# Substitutions in a minibinder against a Micrococcales regulator

A tryptophan in a target loop sits at the heart of this site, among aromatic and arginine side chains. The target is a putative sensory transduction regulator from Micrococcales, and the binder is a helical, 94-residue minibinder. All structures and outcomes here are computed predictions, untested by experiment.

Target: MKGLPLRRRAGEPEPSGPVPIPLTRARIAAFLDGEGYKHVMDDDGDLAASWNGNPFWIIVSGELEEVLQVRGRWATTAPVDARTSLLHVVNGWNRDRFWPKAYVREEGGRLALYGEWSTDLAHGVTDDQLARFVLTGLATTLQLFDHVAATLPPPDVPDAG

Starting binder: SDDYDYDALQDRYYDNPEALLSKFEETIEDLRENGGRASRRDYLYVLQLFLLFEAVNKEISEEDERLLEDLFKDYVDDSGDEEMRSLYDIFFER

A model of the two together, with the target as the first chain:
Amino acid sequence: MKGLPLRRRAGEPEPSGPVPIPLTRARIAAFLDGEGYKHVMDDDGDLAASWNGNPFWIIVSGELEEVLQVRGRWATTAPVDARTSLLHVVNGWNRDRFWPKAYVREEGGRLALYGEWSTDLAHGVTDDQLARFVLTGLATTLQLFDHVAATLPPPDVPDAG
Amino acid sequence: SDDYDYDALQDRYYDNPEALLSKFEETIEDLRENGGRASRRDYLYVLQLFLLFEAVNKEISEEDERLLEDLFKDYVDDSGDEEMRSLYDIFFER
Repeated sequence: MKGLPLRRRAGEPEPSGPVPIPLTRARIAAFLDGEGYKHVMDDDGDLAASWNGNPFWIIVSGELEEVLQVRGRWATTAPVDARTSLLHVVNGWNRDRFWPKAYVREEGGRLALYGEWSTDLAHGVTDDQLARFVLTGLATTLQLFDHVAATLPPPDVPDAG
Repeated sequence: SDDYDYDALQDRYYDNPEALLSKFEETIEDLRENGGRASRRDYLYVLQLFLLFEAVNKEISEEDERLLEDLFKDYVDDSGDEEMRSLYDIFFER
């Protein structure tokens, strides 16, 4: 079975758009630039950015640099005694929505929430498809963070004055 | 981790695009027949298959893509689900 670009048969409408080409960090950066999304290349070669105060990384990995990964970290951390409540919400998310995979890590004595999604693009990707993959990872991870924020409000809100 | 997990779907279908096409068309037909009773989860599942098609460089027919777009739009309009509207925009209105 073919992993090659689509072939046109007689009588079929021609596909629109460019042919798929290899995934690269430069193409992801160009997409972010075109959208006006601020970002930097970090020391690991990951594209680091932020949306609504939440740090994100867009990562190219795999032995052939074929895997696209989007990872976000919720800007809020929770105290470790909230572990059971946070894991309950996270388990519900993973059961009901699929994207992204949500997980909790203990970092510096507090709980951090991550959303993460990846896909193997060894067959190449067009610019339009690349945008869709990146935007899906970003949008669903931001939805995860909004969901958790709405589900786990602080028990007592201090006098905000 | 089952059929609903993108990683598991990718493992199953990445090198078997004929089975992927069969699964996609079966799933979209089920959605069409049961659209008013289809759940949020059913629509998310179809979008995962859509992304997998793109990852394996297969083109969804214009007929299937338009059908999915119409069904998804009706779901979003009827439900008012803003999370799903964001996905609709990413997939069909970009």

Each variant alters the working design, the best binder so far, and is compared with it.

1. E54D and E59R. Binder Glu54, in helix 3, lies against target Gln129, Arg132 and Phe133, salt-bridging the arginine; loop residue Glu59 has no steady contact. The predicted effect on binding is a reduction. Asp54 keeps the bridge but no longer packs against Arg132. Arg59 stays free, so the shorter acid is the likelier cause.

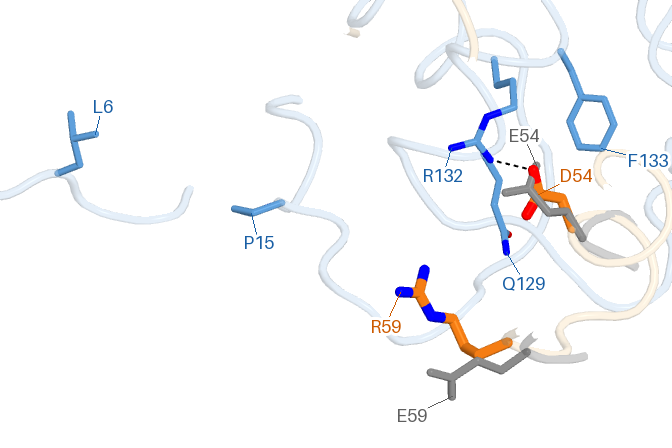
E54D and E59R with target Gln129, Arg132 and Phe133; old side chains are gray, new ones orange and target residues blue. The close-ups each come from a single predicted structure, whose polar contacts are dashed; a bond that most other predictions lack is treated as absent in the text.

2. Y4K. Tyr4, in the binder's opening loop, rests on target Phe98. With Y4K, the binder is predicted to bind more avidly. Lys4 keeps that contact, while binder Tyr14, Arg41 and Leu87 gain contacts elsewhere. Lysine may suit this acidic stretch of the binder, though its own contact explains little. Y4K is carried forward.

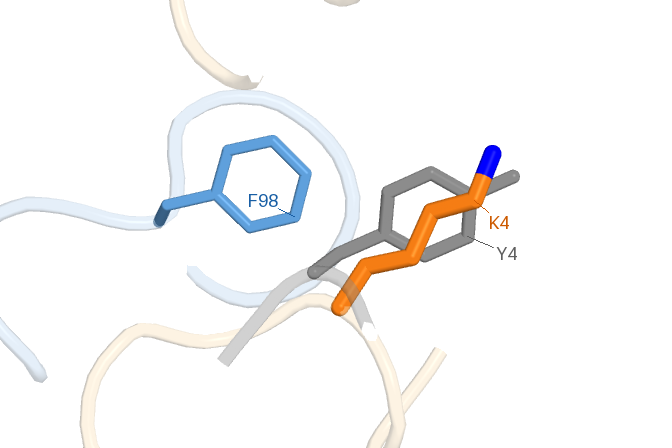
Y4K beside target Phe98.

3. V56P. Binder Val56, ending helix 3, grazes target His123. The predicted result is a far poorer binder. Pro56 meets target Pro20 and His123, but the pose shifts and binder Tyr14 loses its hydrogen bonds to target Asp120 and Ala122. Proline, lacking an amide hydrogen, probably distorts the helix end.

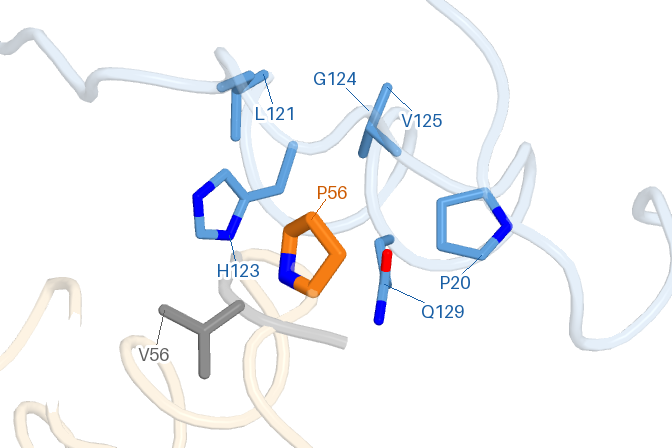
V56P near target Pro20 and His123, with the old binder laid onto the new pose.

4. D5N and R94Y. In the binder's terminal loops, Asp5 salt-bridges target Lys101, and Arg94 brushes target Asp128, Ala131 and Leu135. The pair leaves predicted affinity about unchanged. Asn5 loses the bridge, while Tyr94 lies against target Leu6, Ala131 and Leu135 and hydrogen-bonds to Glu35. Loss and gain may cancel.

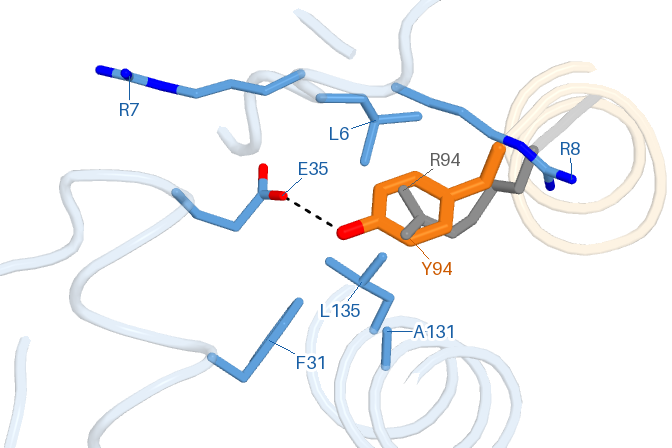
R94Y among target Leu6, Glu35, Ala131 and Leu135.

5. S86E. Binder Ser86, in helix 5, only just reaches target Gln143. The substitution seems not to matter for modelled binding. Glu86 touches target Ala139 and hydrogen-bonds to Gln143, perhaps gaining no more than it pays to shed water.

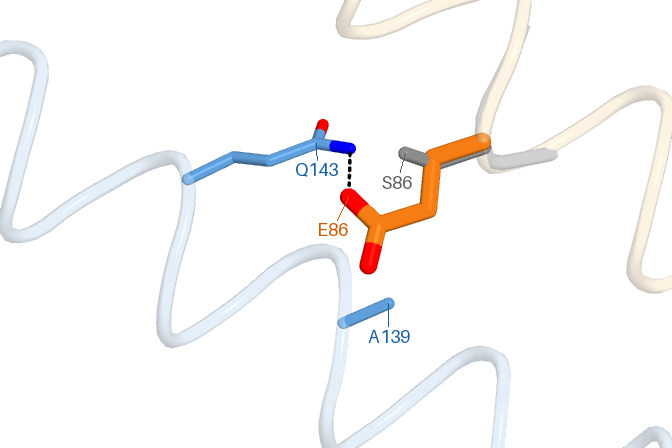
S86E beside target Ala139 and Gln143.

6. R41Q. Binder Arg41, in helix 3, hydrogen-bonds to the target's Arg95 backbone and leans on Asp96 and Phe98. Judged against the working design, the computed effect is weaker binding. Gln41 bonds to the Asp96 backbone instead and leaves Phe98, while binder Leu87 leaves target Thr140. The lost packing may be the cost.

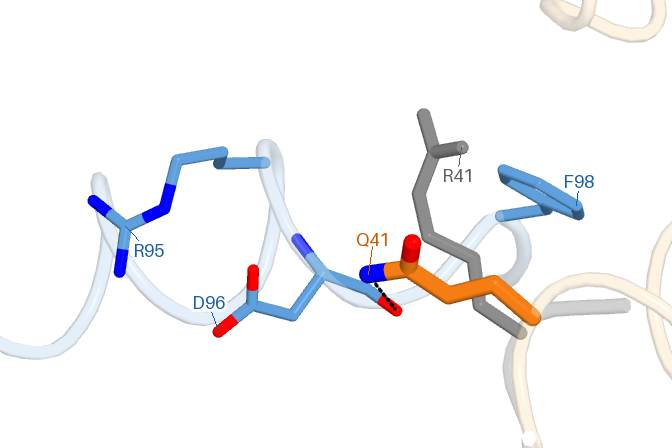
R41Q with target Arg95, Asp96 and Phe98.

7. E54Q and E83Y. Binder Glu54 pairs with target Arg132; Glu83, in helix 5, pairs with target Arg97 and contacts Gln143. With both replaced, the binder is expected to bind less avidly. Gln54 hydrogen-bonds to target Gln129 and Arg132, and Tyr83 spreads over target Trp93, Arg97, Thr140 and Gln143. These contacts apparently cannot replace the salt bridges, though neither substitution can be blamed alone.

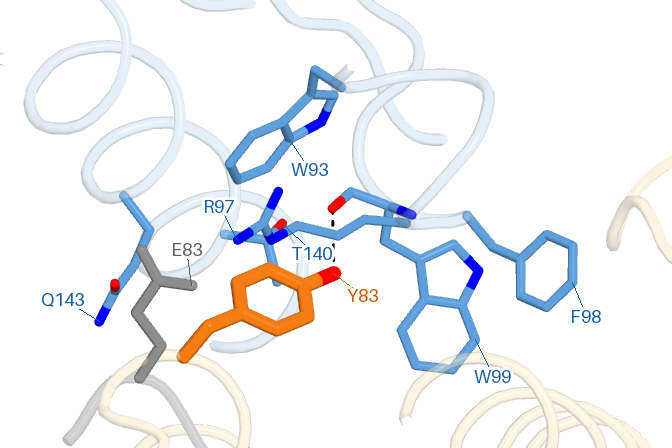
E83Y among target Trp93, Arg97, Trp99, Thr140 and Gln143.

8. E83D and R94Y. Binder Glu83 bridges to target Arg97, while Arg94 skims the target around Leu135. Together the substitutions are predicted to make a better binder. Asp83 preserves the bridge and its backbone hydrogen bond to target Gln143. Tyr94 settles against target Arg8, Ala131 and Leu135 and bonds to Glu35, and binder Phe91 reaches target Trp99. Adding a ring without sacrificing a salt bridge may explain the gain, but neither substitution is isolated. Both are carried forward.

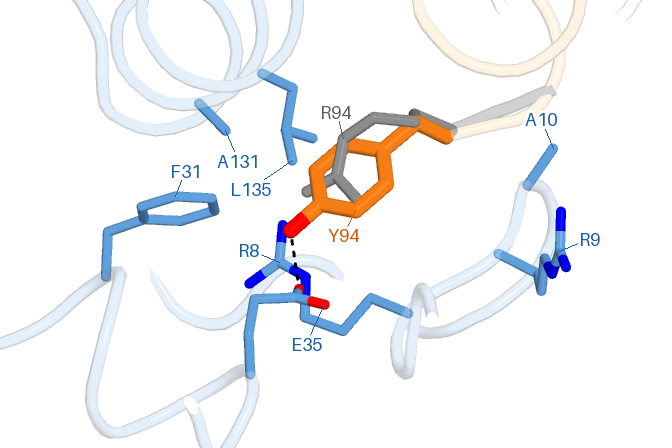
R94Y among target Arg8, Glu35, Ala131 and Leu135.

9. S86A. Binder Ser86 now touches target Met1. The substitution keeps predicted affinity about the same. Ala86 makes the same contact, suggesting that the hydroxyl is dispensable.

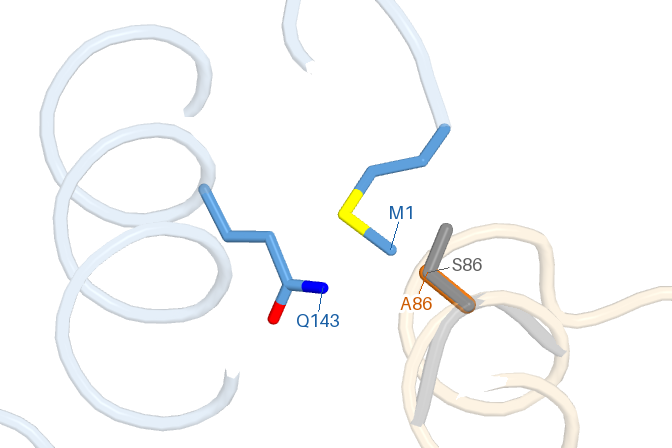
S86A with target Met1 and Gln143.

10. R41Q, on the updated working design. Binder Arg41 still engages target Arg95, Asp96 and Phe98. Here the substitution seems to make little difference to computed binding. Gln41 again bonds to the Asp96 backbone but retains Phe98, which may explain the contrast with variant 6.

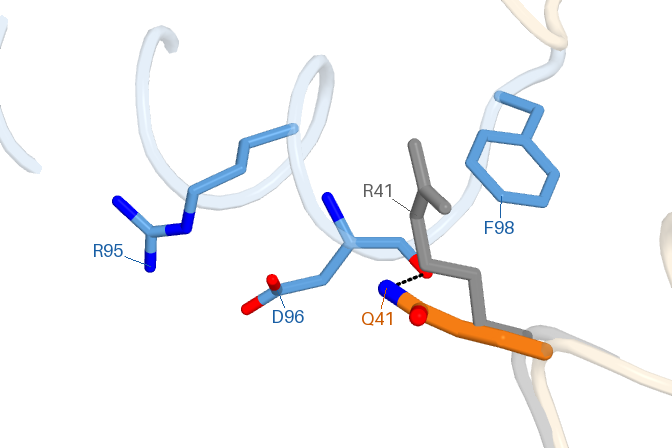
R41Q beside target Arg95, Asp96 and Phe98.

11. D83L. Binder Asp83 salt-bridges target Arg97 and bonds through its backbone to Gln143. The predicted effect on binding is a large reduction. Leu83 touches target Thr140 and Gln143 but makes neither polar interaction, and binder Tyr6, Leu47 and Phe50 lose contacts, though others form. An acid probably matters here because target Arg97 also lies near the binder's positively charged Arg40.

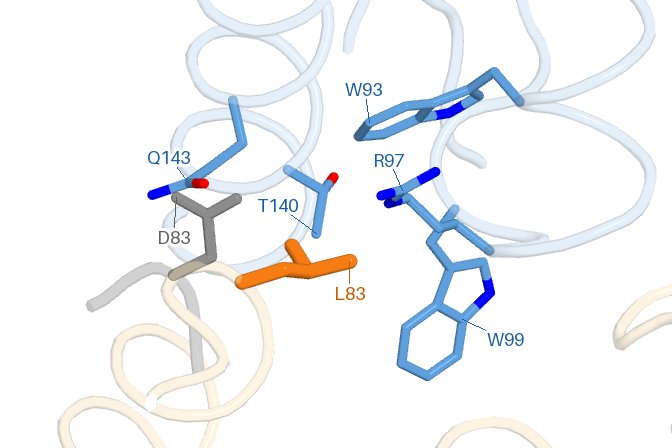
D83L among target Arg97, Thr140 and Gln143.

12. E54L and D83E. Binder Glu54 and Asp83 pair with target Arg132 and Arg97, respectively. With these substitutions, the binder is expected to bind far less avidly. Glu83 keeps its bridge, but Leu54 abandons Arg132, as do binder Phe50 and Leu51. The unpartnered arginine is the likelier cause, although undoing E83D may contribute.

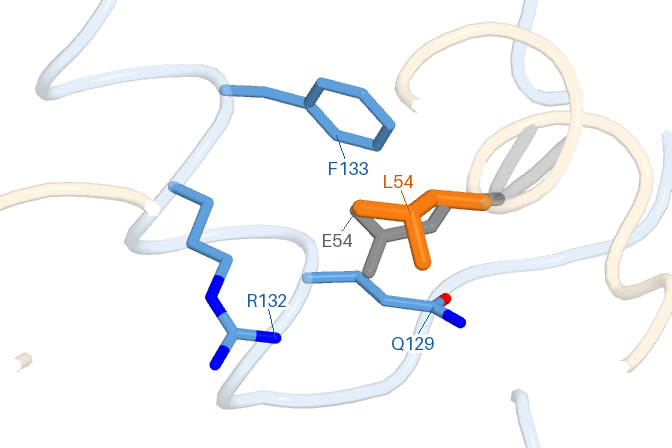
E54L with target Gln129, Arg132 and Phe133.

13. R41K. Binder Arg41 bonds to the target's Arg95 backbone and rests against Asp96 and Phe98. This variant is predicted to be on par with the working design. Lys41 loses Asp96 but keeps the hydrogen bond and Phe98, so another long, positive side chain appears sufficient.

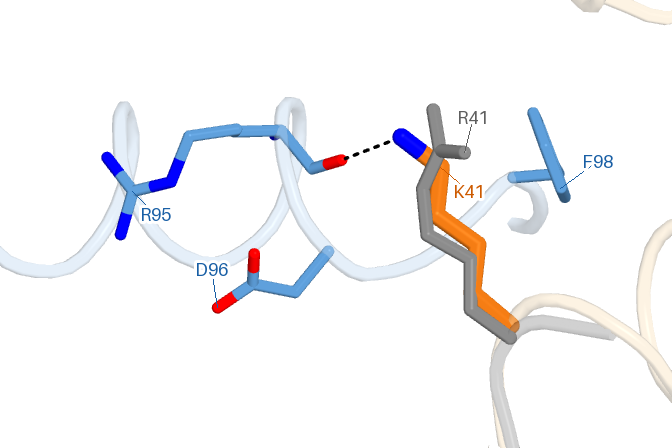
R41K with target Arg95, Asp96 and Phe98.

14. D2Y and Q10T. Binder Asp2, in the opening loop, grazes target Phe98; Gln10, in helix 1, hydrogen-bonds to target Thr119 and the Asp120 backbone. The pair seems not to affect predicted binding. Neither new residue holds a steady contact, suggesting that Gln10's bonds add little net benefit.

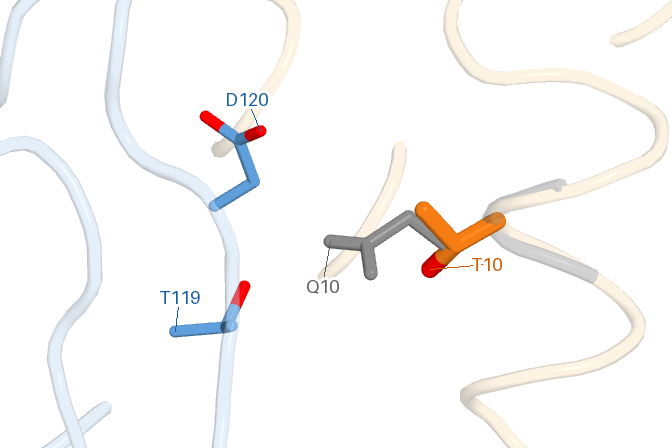
Q10T beside target Thr119 and Asp120.

15. A55N. Binder Ala55, in helix 3, lightly touches target Thr119, Asp120, Leu121, His123, Gly124 and Phe133. The modelled effect is reduced binding. Asn55 hydrogen-bonds to Thr119, Asp120 and His123, but binder Tyr14 loses its bond to the Asp120 backbone, and Phe50 and Leu51 lose packing. A larger polar group probably crowds this enclosed spot.

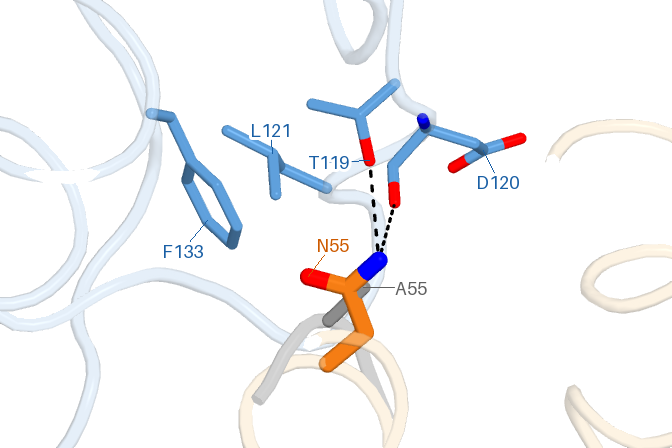
A55N among target Thr119, Asp120, Leu121 and Phe133.

The best design by prediction is variant 8, carrying Y4K, E83D and R94Y: SDDKDYDALQDRYYDNPEALLSKFEETIEDLRENGGRASRRDYLYVLQLFLLFEAVNKEISEEDERLLEDLFKDYVDDSGDEDMRSLYDIFFEY

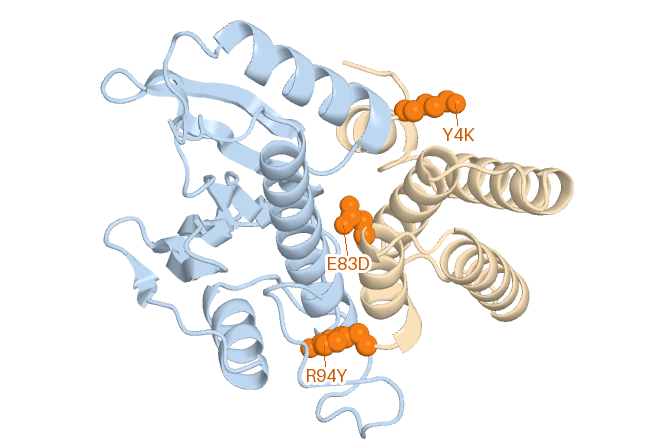
The final complex, with the target pale blue, the binder pale orange and side chains that differ from the start as orange spheres.

The predictions favor a hydrophobic center flanked by acids. Binder Leu44, Leu47, Leu51 and Phe91 cover the target's Phe98, Trp99, Trp117 and Phe133, though no variant tests them directly. Glutamate at binder position 54 and an acid at 83 answer target Arg132 and Arg97, and every variant removing either charge fares worse.

Around the binder's rim, the predictions favor lysine at 4, a long hydrogen-bond donor at 41 that stays on target Phe98, and tyrosine at 94 in combination with Asp83. Positions 2, 10 and 86 tolerate the substitutions tried. The predictions argue against proline at 56, asparagine in place of the small Ala55, and probably a shortened acid at 54. Extra contacts that cost a salt bridge or unsettle their neighbors bring no predicted gain.